User: The surface in question is a patch of strands and loops on translation initiation factor 1A from Methanoplanus, and an antibody Fv covers it.

Target: MEFLASYKGNNNPGEAIIRVKLPNKKKDEIFATADLMLGANHIRVRCYDGITRTGRIKGKIKKRVWIREGDVLIVVPWSFQDEKCDIIYRYTRPQVEWLRKNKYI

Starting design: VH: QVQLLESGAELARPGASVKLSCKASGYTFLSSSIQWVRQRPGQGLEWIGAIYPYSGNTRYSQKFKGKATLTADTSSSTASMQLSSLASEDSAVYYCARRRGIKSYWGQGTSVTVSS VL: DIQMTQSPSSLSASLGGKVTITCKANQDVYNSLAWYQHKPGKGPRLLIYYASWLESGISSRFSGSGSGRDYSFSISNLEPEDAATYYCLQLSNNQWTFGGGTKLEIK

Structure prediction before any mutation:
Amino acid sequence: MEFLASYKGNNNPGEAIIRVKLPNKKKDEIFATADLMLGANHIRVRCYDGITRTGRIKGKIKKRVWIREGDVLIVVPWSFQDEKCDIIYRYTRPQVEWLRKNKYI
Amino acid sequence: QVQLLESGAELARPGASVKLSCKASGYTFLSSSIQWVRQRPGQGLEWIGAIYPYSGNTRYSQKFKGKATLTADTSSSTASMQLSSLASEDSAVYYCARRRGIKSYWGQGTSVTVSS
Amino acid sequence: DIQMTQSPSSLSASLGGKVTITCKANQDVYNSLAWYQHKPGKGPRLLIYYASWLESGISSRFSGSGSGRDYSFSISNLEPEDAATYYCLQLSNNQWTFGGGTKLEIK
């Protein structure tokens, strides 16, 4: 599910429009926070289901996005190994602010 | 429907060992950890440890290292806990629990009584 | 190991009232904190996960808040079936620690 959100970036009377997707529960997607960079495209993540996992960065996000400690993510736990997940999305700062204002996080 | 069926009550002498079992059904056994928790009479819940059936990895509370040994048998979807060198303070109700995502599901509890 | 200090250990309150229970960790648990209700003869029941998120099917009379090391749990508009023992549970780094519990009596 995605939301189009207005976000006031500076003192411009026009509003910036951002896309804010939510984790898709049907695909077992959940929020997570990056905790520790483990190297080799692996990050320890604190998932919003309360489980800490080793996250693997998926190829598309690996090429485009630099993940840092504290970043909010969407992850998918591995079906047969609940200790691991795939990291599939990283939120931008304006998107995180929107999520917090709307109590999604 | 997720079910965790624990083995029946145990009566043991001090110094003995017992093995408690927790048979899982209604979900893919490999997909989540099995947690073990005890409650002594009149006391709160104490975490003992966890086993991850897919990897075989275990984690133990410092208090229960050397006391408890966790195993899992994927062919029977059964997690087991062996308690060794039993003493009177080990008399308690022992629970197994599954947590996957936000869902948690608990067995009914197994009573262990250690008496001379 | 992470330690959880839960207060108070027991509590008595009137129907329709409100109670608040706290848990303090000896280190940051990063909102990996749940609240459970436990009644005799039954397994514990999850009420709140990730510090403040209400489990599906749980009344909104239950709420949680907090971050870092300090967490709170409240029950508003108390009902007779709320009599139980309540526990916080931290699960940061996949090691569980229960708080000492709070026995709630409804008078």
């Amino acid at each position: 599910m995605e939301f189009l959100a207005s976000y006031k970036g500076n003192n411009n009377p026009g509003e910036a429009i951002i896309r804010v997707k939510l984790p898709n529960k049907k695909k077992d997607e959940i929020f997570a926070t990056a905790d520790l960079m483990l190297g080799a495209n692996h990050i320890r993540v604190r998932c919003y289901d309360g489980i800490t996992r080793t996250g693997r960065i998926k190829g598309k996000i690996k090429k485009r996005v630099w993940i840092r400690e504290g970043d909010v993510l969407i992850v998918v736990p591995w079906s047969f190994q609940d200790e691991k997940c795939d990291i599939i999305y990283r939120y931008t700062r304006p998107q995180v602010e929107w999520l917090r204002k709307n109590k999604y996080i | 429907q997720v079910q965790l069926l624990e083995s029946g009550a145990e009566l043991a002498r001090p110094g003995a060992s017992v093995k408690l079992s927790c048979k899982a059904s209604g979900y893919t056994f490999l997909s989540s950890s099995i947690q073990w928790v005890r409650q002594r009479p009149g006391q709160g819940l104490e975490w003992i440890g966890a086993i991850y059936p897919y990897s075989g990895n275990t984690r133990y509370s410092q208090k229960f290292k050397g006391k408890a040994t966790l195993t899992a048998d994927t062919s029977s979807s059964t997690a087991s806990m062996q308690l060794s060198s039993l003493a009177s303070e080990d008399s308690a109700v022992y629970y197994c629990a599954r947590r996957r995502g936000i869902k948690s599901y608990w067995g009914q509890g197994t009573s262990v009584t250690v008496s001379s | 190991d992470i330690q959880m200090t839960q207060s108070p250990s027991s509590l008595s309150a009137s129907l329709g009232g409100k109670v608040t229970i706290t848990c303090k960790a000896n280190q940051d648990v990063y909102n990996s904190l749940a609240w459970y209700q436990h009644k005799p003869g039954k397994g514990p029941r999850l009420l709140i996960y990730y510090a403040s998120w209400l489990e599906s099917g749980i009344s909104s009379r239950f709420s949680g808040s907090g971050s870092g090391r300090d967490y709170s749990f409240s029950i508003s508009n108390l009902e007779p079936e709320d009599a139980a023992t309540y526990y916080c549970l931290q699960l940061s780094n996949n090691q569980w620690t229960f708080g000492g519990g709070t026995k709630l009596e409804i008078k």

How does the antibody sit?

Advisor: The heavy chain meets the target's W78 to E83 loop and D49, while the light chain lies along the target's R46 to T52. All structures and outcomes here are computed, with nothing measured in a lab. Binder residues are labelled heavy or light and numbered sequentially along each chain; unlabelled residues are the target's.

User: Light Y49, in the framework, only grazes Y48. What does light Y49Q do?

Advisor: Predicted binding is reduced, so the starting design stays. The glutamine brushes Y48 and D49, while heavy I102 stops packing on D49 and light N93 loses its hydrogen bond to R46. The tyrosine may help position nearby loops.

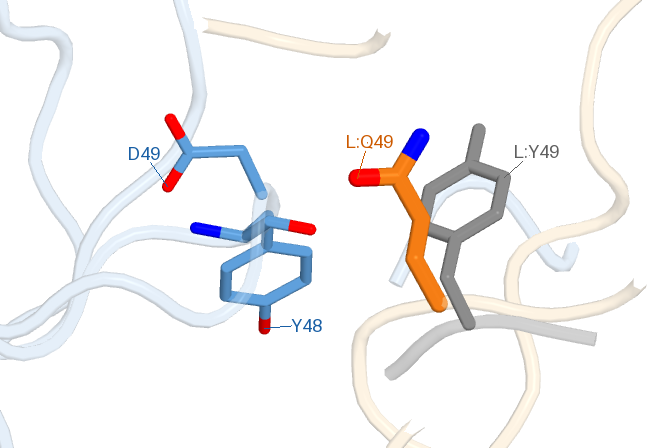
Light Y49Q near target Y48 and D49, with the old side chain gray, the new one orange and target residues blue. These views use one predicted model apiece and draw its polar contacts as dashes; the text counts only contacts that most of the models share.

User: Light N31, in CDR-L1, has no steady target contact. What about light N31H?

Advisor: That brings a predicted gain and becomes the best design so far. The histidine packs on Y48 and I105, and the pose shifts, bringing light W53 against F31. A ring probably suits these hydrophobic neighbors better than a small amide.

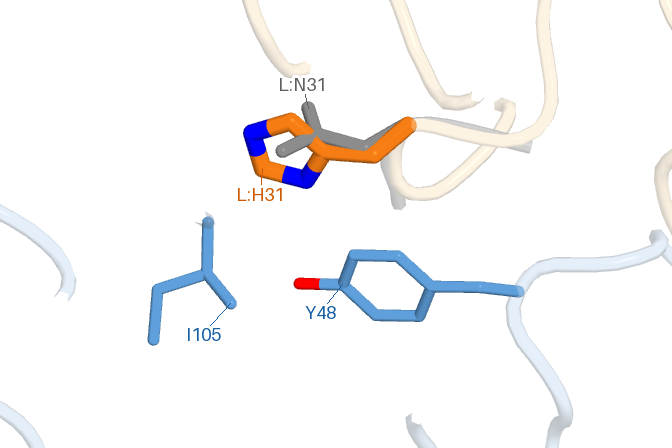
Light N31H with target Y48 and I105, the old binder laid onto the new pose.

User: Light Y50, in CDR-L2, rests against Y48. How does light Y50I fare?

Advisor: It is a predicted loss and is dropped. Isoleucine hardly reaches Y48, and light W53 comes away from F31 and Y104. The broad ring likely supports this whole aromatic cluster.

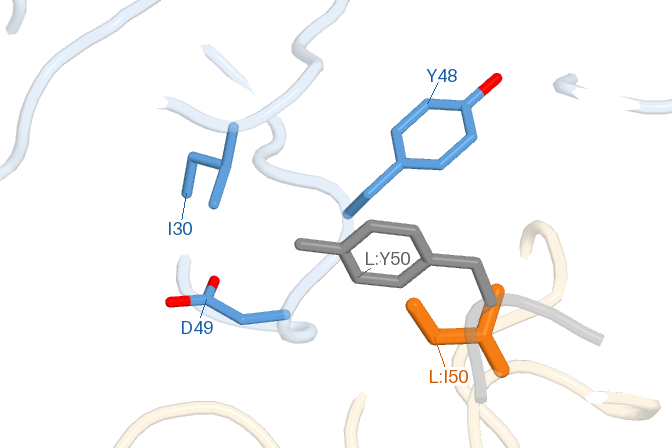
Light Y50I with target I30, Y48 and D49.

User: Heavy R99, in CDR-H3, hydrogen-bonds to the D49 backbone. Light N94, in CDR-L3, bonds to the G50 and T52 backbones, and both pack on I51. What happens with heavy R99N + light N94I?

Advisor: Predicted binding is greatly reduced, and the pair is discarded. No reliable placement emerges. Asparagine may fall short of D49, and isoleucine has no side-chain hydrogen bond to offer, but either could be responsible.

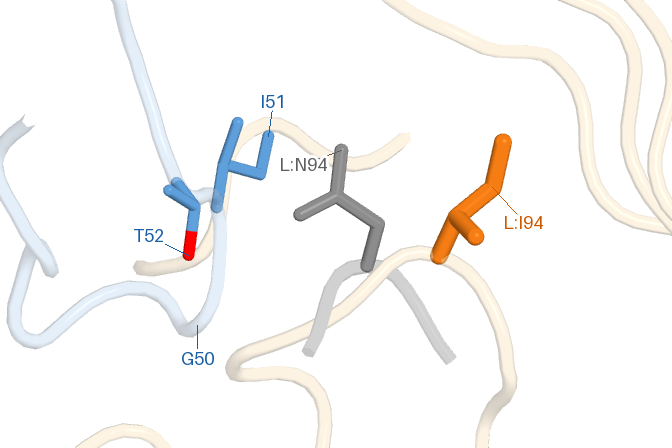
Light N94I with target G50, I51 and T52, the variant laid onto the earlier design's pose.

User: Next is heavy S31K + light Y49W + light S92R + light N93Y. Heavy S31 skims S79, F80 and D82, light Y49 skims K25, and light S92 skims G50, whose backbone bonds to that of light N93.

Advisor: The predicted loss is large, and none is kept. The binding arrangement becomes uncertain. Every replacement is bulkier, so crowding is plausible, though no single cause can be identified.

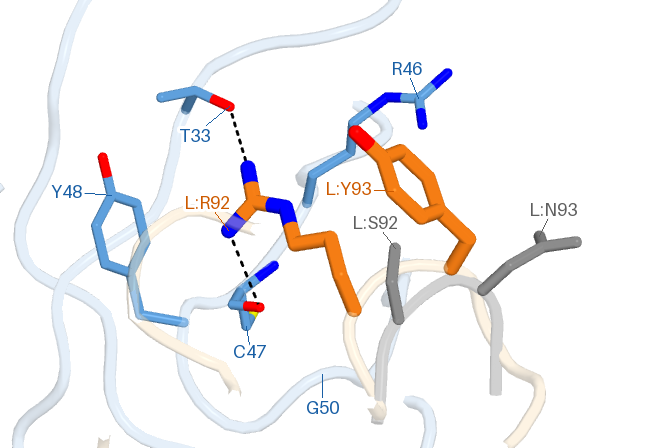
Light S92R + light N93Y near target R46, Y48 and G50.

User: Heavy Y52, in CDR-H2, packs on E83, and light Y30, in CDR-L1, on R46. What about heavy Y52L + light Y30P?

Advisor: Predicted binding drops sharply, so both tyrosines stay. Leucine settles on D82, proline finds no steady partner, and light W53 leaves F31 and Y104. Proline may distort its loop, though the substitutions' effects cannot be separated.

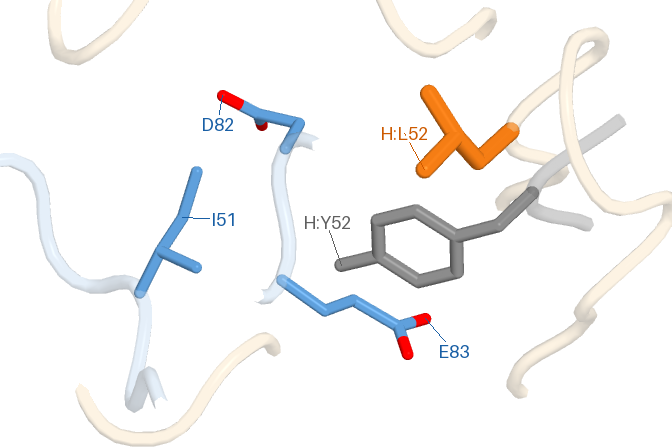
Heavy Y52L with target I51, D82 and E83.

User: Consider heavy L30I + heavy N57D + light Y50D + light S52R. Heavy L30 grazes F80, heavy N57 hydrogen-bonds to E83, light Y50 packs on Y48, and light S52 bonds to the K103 backbone.

Advisor: This variant is set aside with a large predicted loss. Its placement is too uncertain to read contacts from. It removes a ring that already appears useful, and could put like charges near E83 and K103.

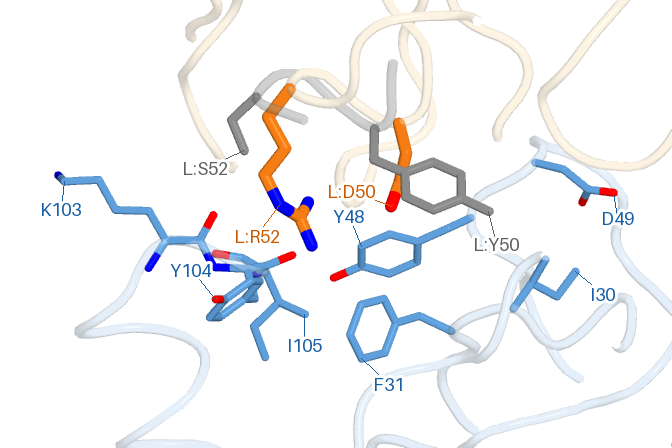
Light Y50D + light S52R near target Y48, K103 and Y104, the variant laid onto the earlier design's pose.

User: Heavy K103, in CDR-H3, sits near the similarly charged K25. Light S32, in CDR-L1, hydrogen-bonds to the Y48 and G50 backbones. What does heavy K103D + light S32A do?

Advisor: Predicted binding is improved, making this the best design so far. The aspartate forms a salt bridge with K25, while the alanine just brushes Y48, D49 and G50. Heavy L30, heavy S31 and heavy Y54 now pack on F80. Turning repulsion into attraction is a likely contributor, although neither substitution appears alone.

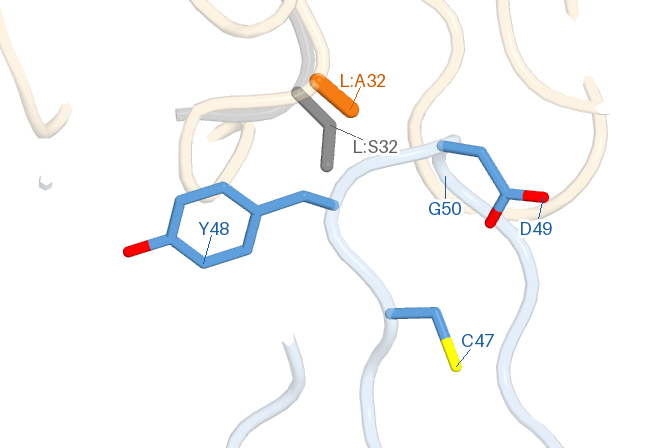
Light S32A with target Y48, D49 and G50.

User: Heavy I102, in CDR-H3, lightly touches D49, as light Y49 does K25. And heavy I102M + light Y49R?

Advisor: The result is a predicted loss, and neither carries forward. Methionine packs on D49, but arginine puts positive charge beside K25, and the heavy D103 salt bridge disappears. Renewed repulsion may outweigh the added packing.

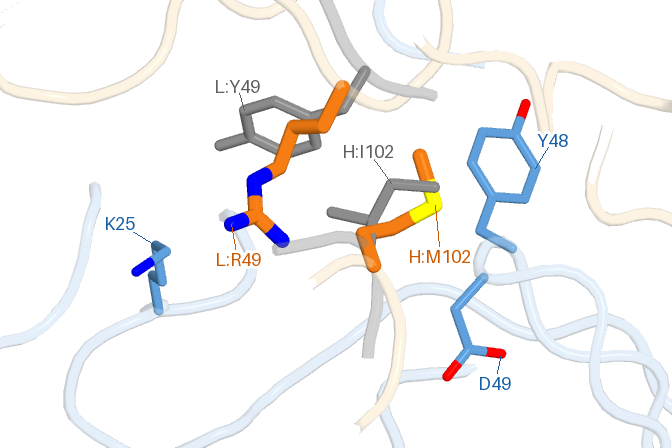
Heavy I102M + light Y49R with target K25, Y48 and D49.

User: Heavy G101, also in CDR-H3, makes only glancing contact with D49. What comes of heavy G101A?

Advisor: Predicted binding is essentially unchanged, so the best design so far stands. Alanine grazes I30 and D49, and heavy R100 gains a hydrogen bond to the P77 backbone. The methyl group seems to fit while adding little.

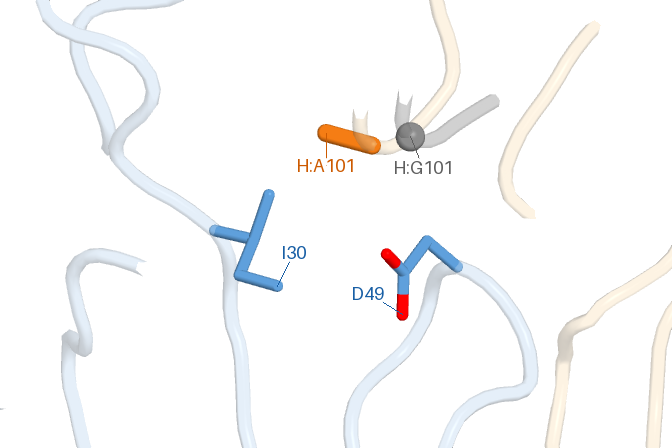
Heavy G101A with target I30 and D49.

User: Now take heavy G101A + heavy I102V + light A51G + light S52V. Both heavy residues skim D49. In CDR-L2, light A51 has no steady contact, and light S52 bonds to the K103 backbone.

Advisor: Together they give a predicted gain and form the best design so far. Heavy V102 packs on K25 and light V52 on Y104, while heavy A101 stays marginal and light G51 has no steady partner. The valines may suit the lysine's hydrocarbon stem and the tyrosine's ring, but the credit belongs to the set.

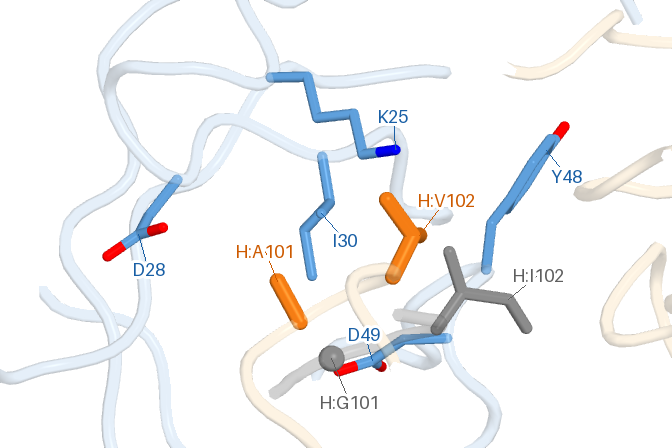
Heavy I102V + heavy G101A with target K25, D28, I30 and D49.

User: Light Y30 lies against R46, and light H31 against Y48 and I105. How about light Y30L + light H31G?

Advisor: Predicted binding is reduced, and both rings are retained. Leucine still packs on R46, but glycine scarcely touches Y48 and gives up I105. Losing the histidine's packing probably matters, and regained heavy-chain hydrogen bonds to E83 do not compensate.

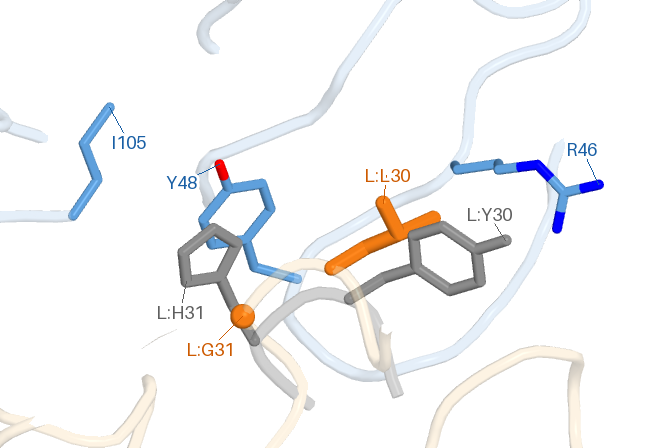
Light Y30L + light H31G with target R46, Y48 and I105.

User: Heavy Y54, in CDR-H2, packs on F80 and Q81. What does heavy Y54R change?

Advisor: It produces a predicted loss, so tyrosine stays. Arginine keeps both contacts and bonds to the F80 backbone, yet heavy L30 and heavy S31 stop packing on F80. The ring may hold that group together better.

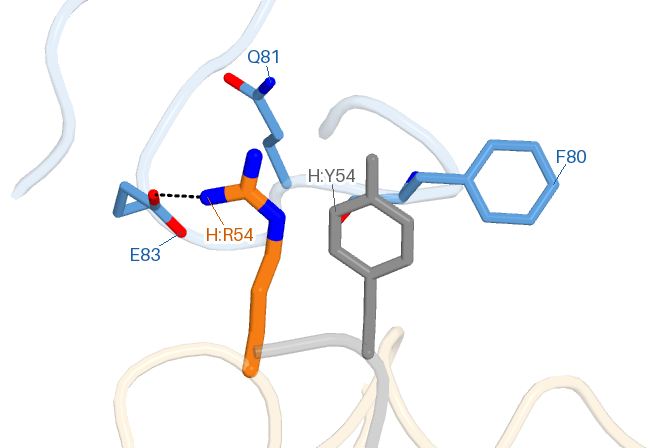
Heavy Y54R with target F80, Q81 and E83.

User: Light V52 packs on Y104. Light W53 covers L22, P23, F31 and Y104 and bonds to the Y104 backbone. Light S92 grazes G50, and light N93 pairs with it backbone to backbone. What about light V52L + light W53E + light S92N + light N93R?

Advisor: Predicted binding is much reduced, and the set is dropped. Leucine packs on K103 and Y104, and the G50 contacts persist, but glutamate merely brushes Y104. Stripping the tryptophan from its hydrophobic patch is the likeliest cause, though it is not isolated.

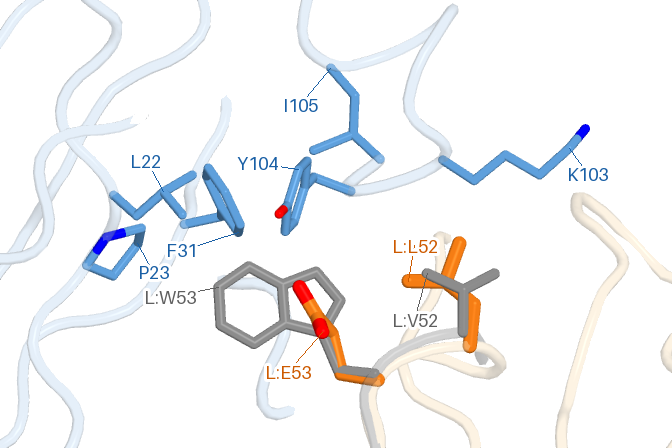
Light W53E + light V52L with target L22, P23, F31 and Y104.

User: Heavy L30, in CDR-H1, packs on F80. Heavy R100, in CDR-H3, forms salt bridges with D28 and D82 and bonds to the P77 and W78 backbones. What follows from heavy L30Y + heavy R100L?

Advisor: A large predicted loss follows, so neither is adopted. Tyrosine still packs on F80, whereas leucine loses the arginine's polar network and only skims D49. This acidic site probably needs a positive hydrogen-bond donor, though the tyrosine may share the blame.

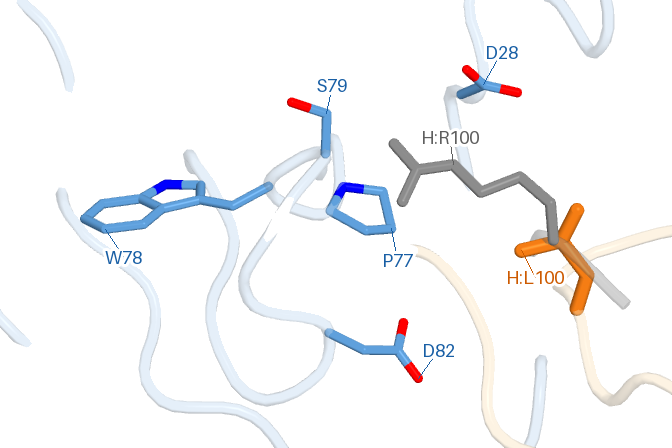
Heavy R100L with target D28, P77, W78 and D82.

User: Which design is best overall?

Advisor: The one carrying heavy G101A + heavy I102V + heavy K103D + light N31H + light S32A + light A51G + light S52V. Its predicted binding is greatly improved over the start, with a confidently modelled interface.

Final design: VH: QVQLLESGAELARPGASVKLSCKASGYTFLSSSIQWVRQRPGQGLEWIGAIYPYSGNTRYSQKFKGKATLTADTSSSTASMQLSSLASEDSAVYYCARRRAVDSYWGQGTSVTVSS VL: DIQMTQSPSSLSASLGGKVTITCKANQDVYHALAWYQHKPGKGPRLLIYYGVWLESGISSRFSGSGSGRDYSFSISNLEPEDAATYYCLQLSNNQWTFGGGTKLEIK

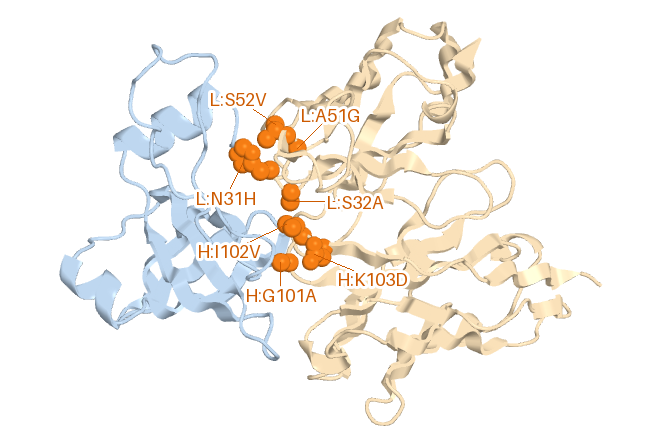
The whole final complex, with the target pale blue, the binder pale orange and side chains that differ from the start as orange spheres.

User: What does this target want from a binder?

Advisor: The predictions favor rings on its hydrophobic patches: light H31 on Y48 and I105, light Y50 on F31 and Y48, and heavy Y54 on F80. Single substitutions support those choices. Light W53 across L22, P23, F31 and Y104 also appears important, with light V52 beside it.

They also favor matched charges, although that evidence comes from combined substitutions: heavy R100 between D28 and D82, and heavy D103 facing K25, alongside light E55. Heavy R99, light N93 and light N94 supply hydrogen bonds to the backbone at D49 and G50.

The predictions argue against positive charge near K25, replacing those rings or light Y49, adding bulk at several close positions at once, and trading packing on F80 for extra hydrogen bonds.